# A helical minibinder on a WXG100 family protein

The starting design is a 74-residue minibinder whose two helices, joined by a short loop, lie along the helices of a WXG100 family type VII secretion target from Micromonospora. All structures and outcomes here are computed predictions, judged at the interface, rather than measurements.

Target sequence: MKPLDVDPELLRQTGGELDSAAERMDALLQQGSGQLATVGEVWGGDDLGFLIGECFGGAFELAVDCFEANTDALEEYADRLRGMAEAYERVEETNTQSLLDLERALDSGTGRA

Starting binder: MRRRRRRRPNRAALEIFEKLVEEVDEVRRDLREKLEELAEKTPGADRLLEEIAEKLSVGARAFRRFEELVEEVL

Co-folded model of the target and the binder:
């Protein structure tokens, strides 16, 4: 039988840490993107520089999309950890109530007090 | 040859991108350590925690591959 000694508070704490990491990563991305936007013609002002800048921009956008998908996933996993904590708490409550009901049944033989 | 060569990106842009990658890597390393500690202490949650750690690693590899491409092409 799988042990029911999982600590729901630790799961919730870790979920909070995932959310905090996602927020920090988002902030870093916004700061970096803003700084790059203020640098101007980083590739040069001629036709070759323009072409390089277009290729870099496309590749950078793909990296940003991947990064944002990862931070969204962290928040989703945080919710899943909180859901696991709730599920473990429900199982613990159900087991406790079932044991109490059995004790009453054994003590009285047929009825509730 | 009237202007600076254009095969490498502007150093300011590279420095900004490198700093961004380093700071993100620090957040990822700190979180990974916490996930590994949780996995050791929480039987039954370890598989979920390893999925999270793998997602973090995939993101890191994508960003690092982009950095390598920029260094090779430009």
């Amino acid at each position: 039988m799988k042990p029911l000694d999982v600590d729901p508070e630790l799961l919730r704490q870790t979920g909070g840490e995932l959310d905090s990491a996602a927020e920090r990563m988002d902030a870093l991305l916004q700061q970096g993107s803003g700084q790059l936007a203020t640098v101007g013609e980083v590739w040069g002002g001629d036709d070759l520089g323009f072409l390089i800048g277009e290729c870099f921009g496309g590749a950078f956008e793909l990296a940003v999309d991947c990064f944002e998908a990862n931070t969204d996933a962290l928040e989703e996993y945080a919710d899943r950890l909180r859901g696991m904590a709730e599920a473990y708490e429900r199982v613990e409550e159900t087991n406790t109530q079932s044991l109490l009901d059995l004790e009453r049944a054994l003590d009285s033989g047929t009825g509730r007090a | 040859m009237r202007r600076r060569r254009r095969r490498r990106p502007n150093r300011a842009a590279l420095e900004i991108f490198e700093k961004l990658v380093e700071e993100v890597d620090e957040v990822r390393r700190d979180l990974r350590e916490k996930l590994e500690e949780l996995a050791e202490k929480t039987p039954g949650a370890d598989r979920l925690l390893e999925e999270i750690a793998e997602k973090l690693s995939v993101g890191a590899r994508a960003f690092r591959r982009f950095e390598e491409l920029v260094e090779e092409v430009l």

The binder's first helix lays I16, L20, V24, V27, L31 and L38 along a largely nonpolar strip running from target L36 to L10. Its second helix returns past target Y77, F67 and F56, presenting I52, F63, F66 and V70.

Each mutant carries several swaps in the binder and is compared with its parent, the best design up to that point.

## The middle of the interface

The first mutant is D30→E/G59→D. D30 has no steady partner, and G59 only grazes target C66 and N70. With these swaps, the binder is predicted to rank above the starting design, and it becomes the parent. E30 forms a salt bridge with target R24, while D59 rests against target N70. Glutamate's longer reach and a side chain where glycine had none may both help.

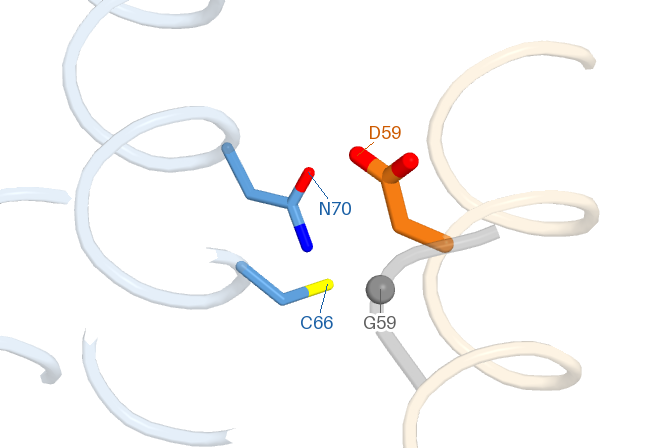
G59→D beside target C66 and N70, with the old residue in gray, the new in orange and the target's residues in blue. Dashes in these pictures mark polar contacts in a single prediction; the text follows the consensus of the predictions, so the two can differ.

In A12→L/E23→K, the outgoing residues touch target V39 and L28, respectively. Where these swaps are made, predicted affinity falls steeply, and the parent stays. Both new side chains keep those partners, so the contacts explain little. Reversing the charge at position 23, not far from target R24, may be unfavorable.

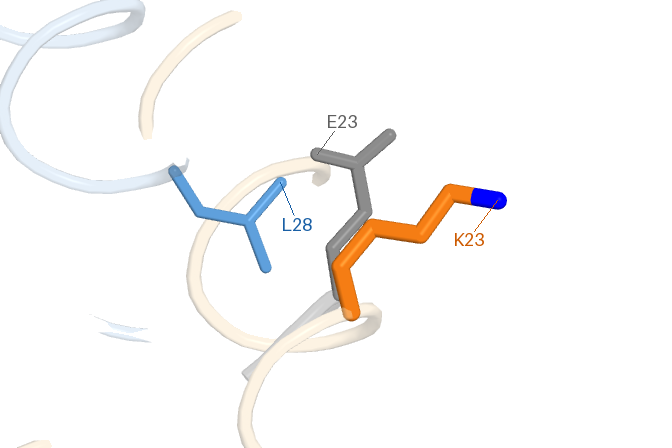
E23→K beside target L28.

## Around the target's aromatic patch

A13→L/T42→W/P43→H/F63→Q alters scattered sites. A13 sits on target W43 and F56, loop residues T42 and P43 on target V6 and D5, and F63 on target C66 and F67. This mutant's predicted binding falls far short of the parent's. It cannot be placed reliably on the target, leaving no contacts to interpret. Trading a packed phenyl ring for a polar amide is one plausible cost, and crowding the loop is another.

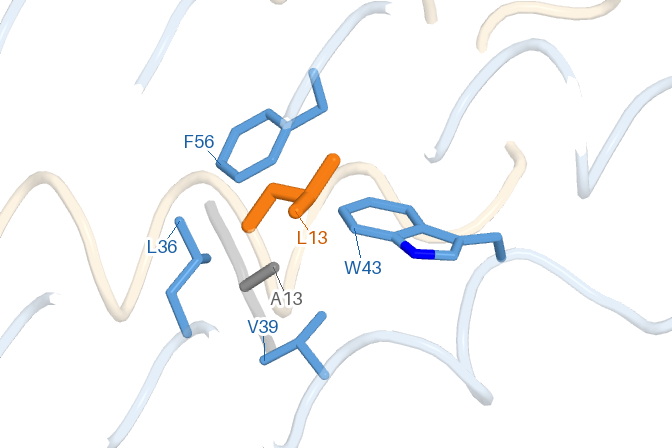
The site of A13→L, with target L36, V39, W43 and F56.

L56→A/F66→L shrinks a leucine that brushes target L74 and a phenylalanine lying across target L62, A63 and C66. The expectation is much looser binding than the parent's. Again no dependable bound arrangement emerges. Both swaps remove nonpolar surface from the second helix, which may undermine its packing against the target or within the binder.

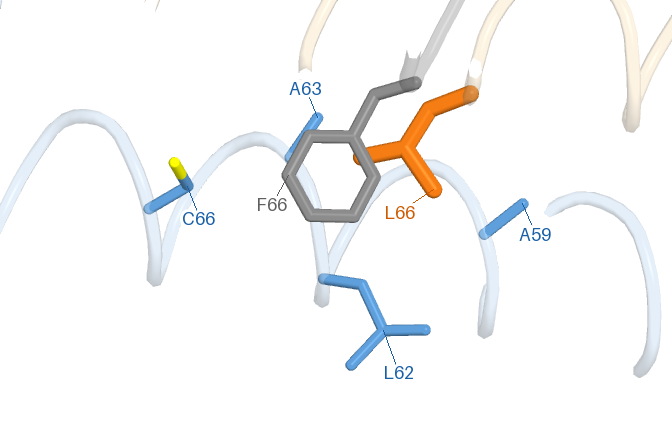
The site of F66→L, with target A59, L62, A63 and C66.

In I16→Q/V70→Y, the original isoleucine nestles against target G32, Q35 and L36, and the valine meets target F56. With this pair, the binder is predicted to rank far below the parent, and its position on the target is uncertain. Glutamine may bury an unsatisfied amide, or tyrosine may be too bulky for its site.

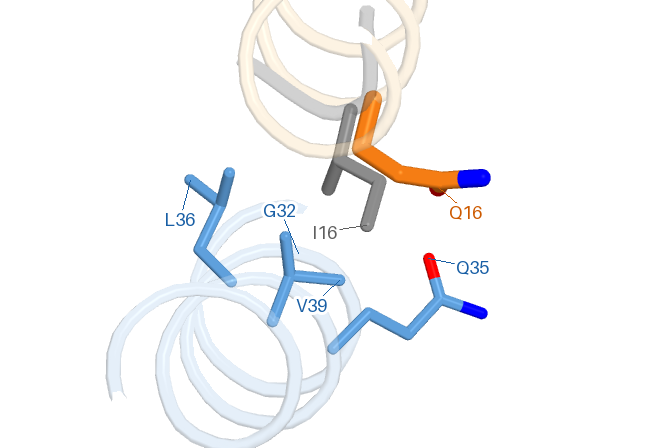
The site of I16→Q, with target G32, Q35, L36 and V39.

## The first helix and its surroundings

V24→A/G44→N replaces a valine touching target M25, L28 and F67, and a loop glycine whose backbone hydrogen-bonds to target Y88. Where both swaps are made, computed affinity drops sharply. A24 reaches only target F67, while N44 loses the hydrogen bond and skims target V6. Thinner packing or a loop that needs glycine's flexibility could be responsible, but this mutant cannot separate them.

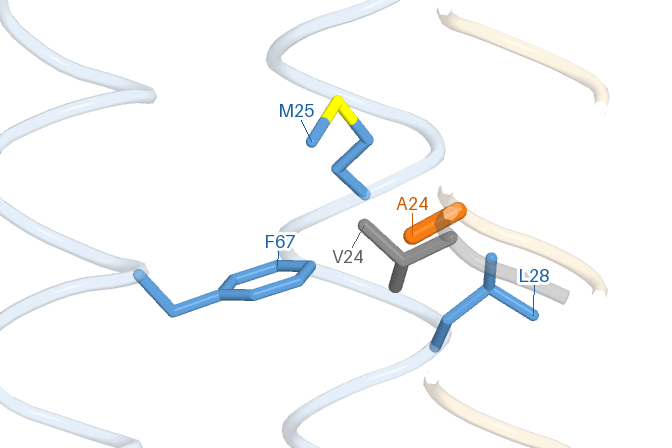
V24→A among target M25, L28 and F67.

Next comes F17→L/E23→K/V24→I/A45→G. F17 contacts target F56, F60 and A63, E23 lies on target L28, V24 occupies the site just described, and A45 touches target M84. The mutant's modelled binding underperforms the parent's. L17 retains only a glancing contact with target F60, and G45 has no steady partner. K23 still meets target L28, but I24 does not. Lost nonpolar contact, particularly from the ring at position 17, is a reasonable explanation.

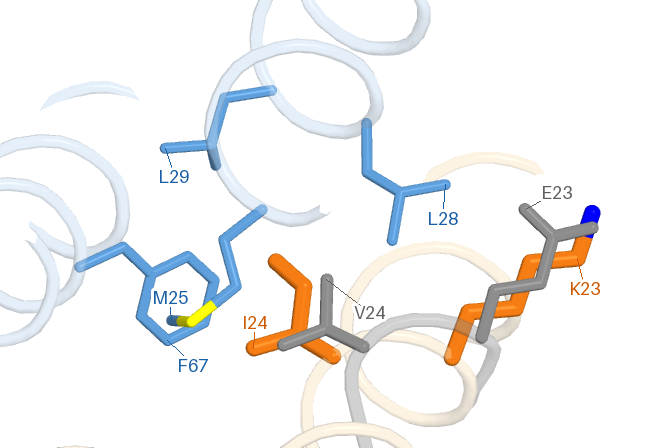
V24→I and E23→K with target M25, L28, L29 and F67.

A13→M/L38→S/A45→V/L74→Y revisits the alanines facing target W43 and M84. It also replaces L38, which covers target L10 and T14, and the binder's terminal L74, which touches target F56. Binding is expected to be looser than the parent's. M13 extends to target L36 and V39, and V45 keeps target M84. However, S38 trades its packing for a hydrogen bond to target T14, Y74 disengages, and binder E51 loses its salt bridge with target R80. These losses may outweigh the added contact.

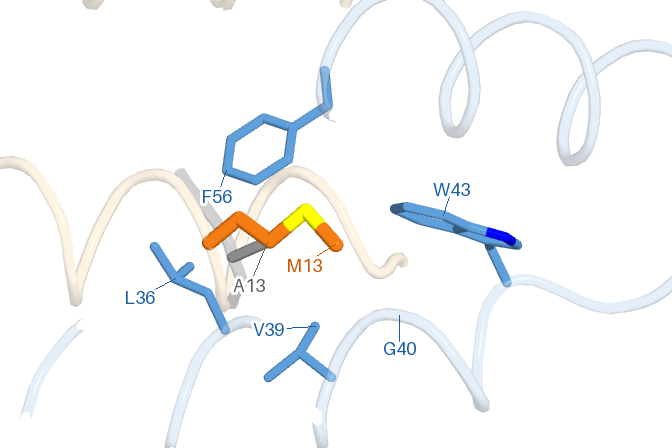
A13→M among target L36, V39, G40, W43 and F56.

In A13→K/V27→I/R28→Y/L48→I, A13 again starts on target W43 and F56. V27 touches target A21, R24 and M25, R28 hardly reaches target M25 and N70, and L48 lies against target Y77, R80, L81 and M84. With these swaps, the binder is predicted to rank above the parent, and all four are carried forward.

K13 runs along target L36, V39, W43 and F56 and hydrogen-bonds to the backbone of target G40. Lysine seems to suit this site because its stem is nonpolar and its tip can donate to a backbone carbonyl. Y28 settles on target M25 and L74, whereas I27 and I48 touch less than their predecessors. K13 and Y28 are thus plausible contributors, though neither is tested alone.

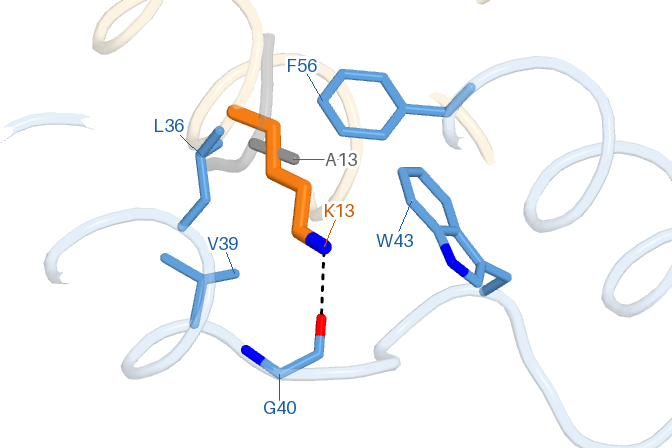
A13→K among target L36, V39, G40, W43 and F56.

## Across the two helices

I27→Y/D59→L replaces an isoleucine on target A21 and R24, and an aspartate that now hydrogen-bonds to target Y77 and, through a backbone group, to target N70. Where these swaps are made, predicted affinity plunges. Y27 adds target M25, but L59 touches only target C66. The binder shifts, and its loop loses contact with target V6 and Y88. Extra bulk at 27 or the loss of polar anchoring at 59 could drive that movement.

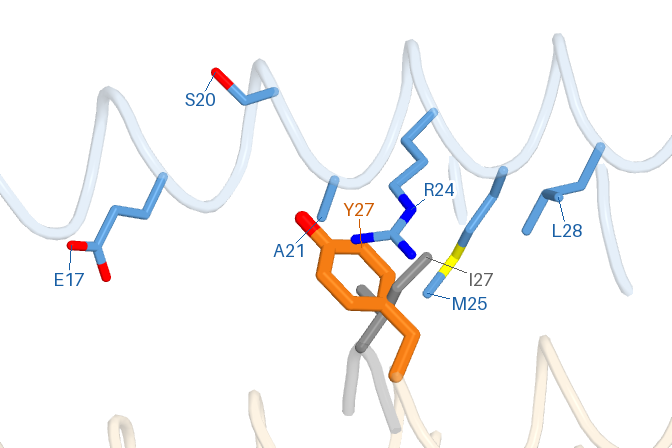
I27→Y with nearby target residues, including A21, R24 and M25.

V24→S/V70→L exchanges two valines, the first now touching target M25 and F67, the second target F56. This mutant's computed binding outperforms the parent's, and both swaps are kept. S24 retains only target M25, L70 spans target F56 and A59, and binder L20 gains target L29. Leucine's longer reach is a likely benefit. Serine may help its neighbors settle or may merely be tolerated.

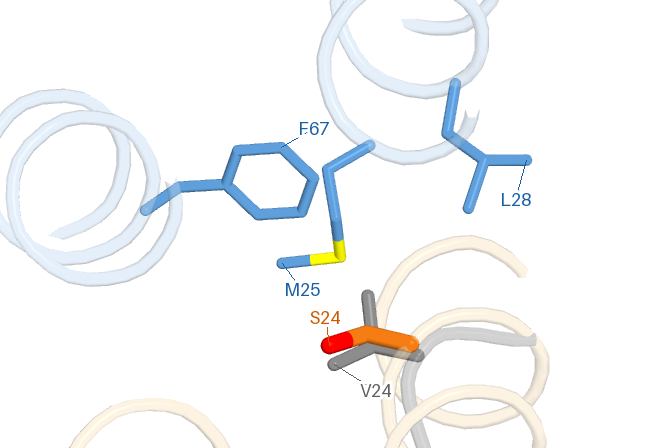
V24→S among target M25, L28 and F67.

## The loop and the start of the second helix

In K41→G/T42→S, the outgoing lysine has no lasting target contact, while the threonine rests on target V6. The prediction is far looser binding than the parent's. G41 remains unengaged, and S42 leaves target V6 for a faint contact with target L10. Glycine may fray the end of the first helix, and serine lacks the methyl group that threonine probably uses for packing.

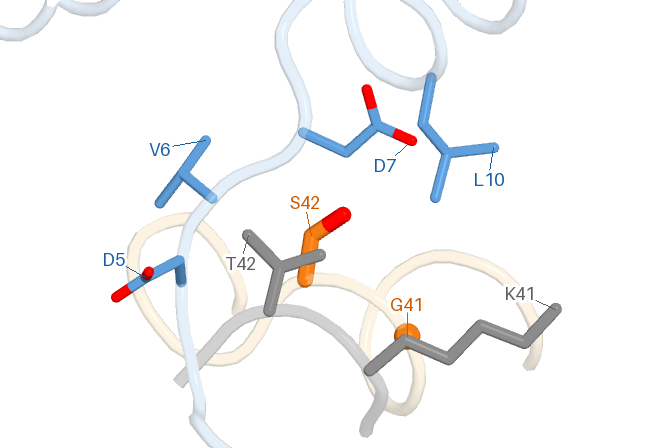
T42→S and K41→G near target D5, V6, D7 and L10.

I52→M/L70→G changes residues that cover target Y77 and L81, and target F56 and A59, respectively. With this pair, the binder is expected to rank below the parent. M52 keeps its partners and adds target R80, but that arginine's salt bridge to binder E51 disappears, and G70 makes no steady contact. Glycine probably costs both packing and helix stability, and methionine may disturb the ion pair.

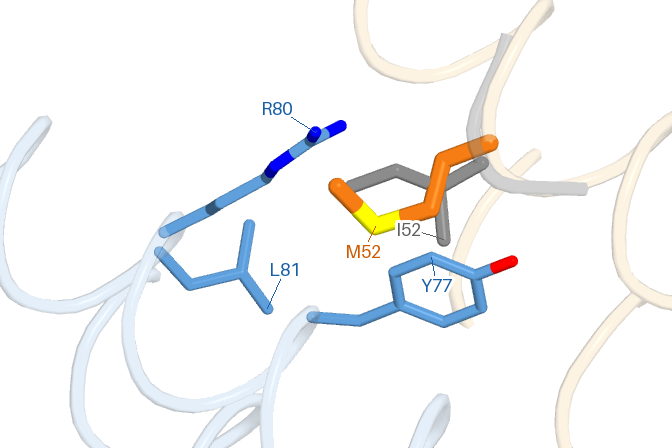
I52→M beside target Y77, R80 and L81.

## The central contacts and the binder's ends

In Y28→F/V73→H, the tyrosine starts on target M25 and L74, and the valine on target C55 and F56. Where these swaps are made, modelled affinity falls a long way. F28 exchanges target L74 for N70, H73 finds no stable partner, and binder D59 loses its hydrogen bonds. The tyrosine hydroxyl may help organize that polar cluster, while histidine may be a poor match for the valine's nonpolar site.

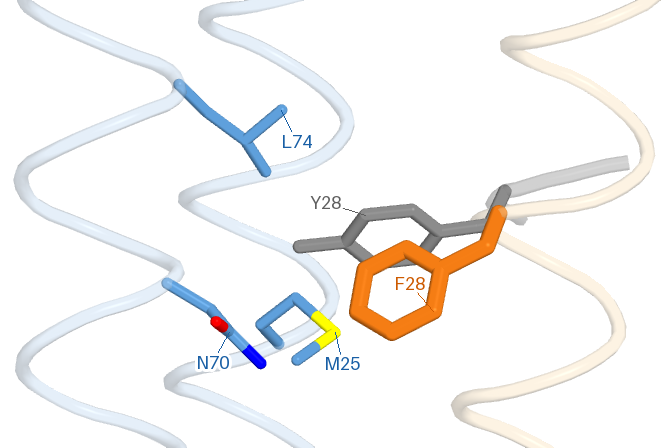
Y28→F beside target M25, N70 and L74.

L14→K/L31→I/E51→K/L70→V involves both helices. L14 grazes target F56, L31 contacts target L18 and A21, E51 pairs with target R80, and L70 covers target F56 and A59. The mutant's predicted binding trails the parent's by a wide margin. I31 keeps the same partners, but neither lysine engages the target, and V70 no longer reaches target A59. Replacing a salt bridge with like charges is a probable cost, perhaps compounded by the shorter side chain at 70.

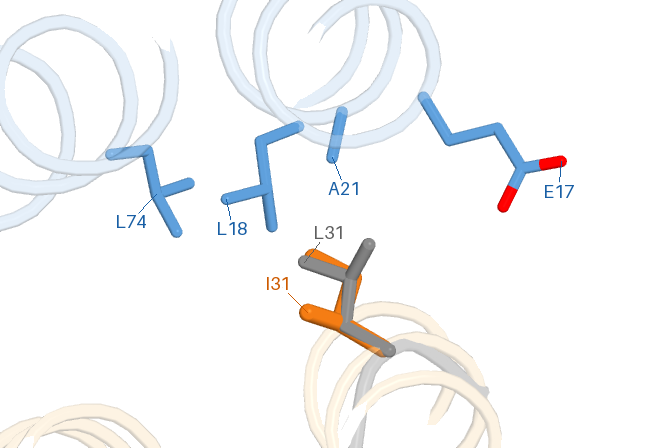
L31→I among target E17, L18, A21 and L74.

N10→I/K55→N alters residues lying against target W43 and Y77, respectively. Predicted binding is about the same as that of the parent, which is retained. Both contacts persist, and I10 also reaches target I52. These positions seem tolerant, although opposing effects could cancel.

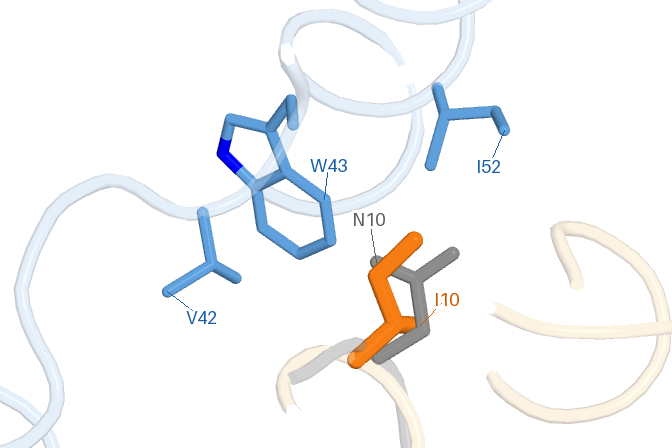
N10→I near target V42, W43 and I52.

## The interface as a whole

The best design is the V24→S/V70→L mutant, which differs from the start by A13→K/V24→S/V27→I/R28→Y/D30→E/L48→I/G59→D/V70→L. It is predicted to bind far better than the starting design, and its interface is modelled with confidence.

Final binder: MRRRRRRRPNRAKLEIFEKLVEESDEIYRELREKLEELAEKTPGADRILEEIAEKLSVDARAFRRFEELLEEVL

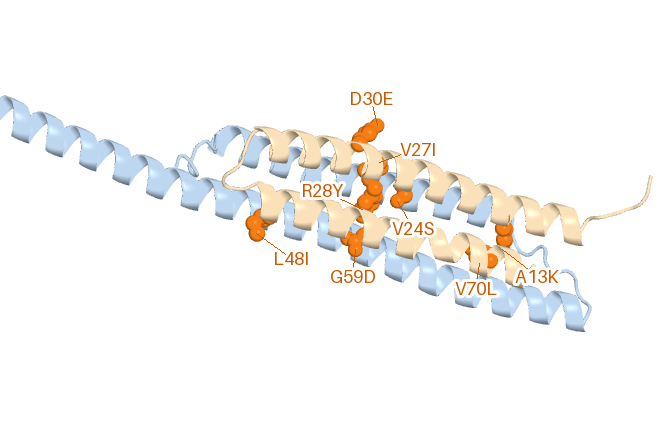
The final complex, with the target in pale blue, the binder in pale orange and side chains that differ from the start as orange spheres.

Because the swaps come in groups, preferences at single positions remain inferences. The predictions favor a long nonpolar face on the binder: aliphatic side chains at 16, 20, 27, 31, 38, 48, 52, 56 and 73, phenylalanines at 17, 63 and 66, tyrosine at 28, and leucine at 70 reaching target F56 and A59. Position 24 accepts a small serine, and 10 and 55 appear to allow variation.

They also favor polar groups with specific partners: K13 with the backbone of target G40, E30 with target R24, E51 with target R80, and D59 with target N70 and Y77. They argue against removing the packed rings, putting polar side chains at 16, 38 or 73, reversing the charge at 23 or 51, introducing glycine into the helices, and remodelling the binder's loop around T42 and G44.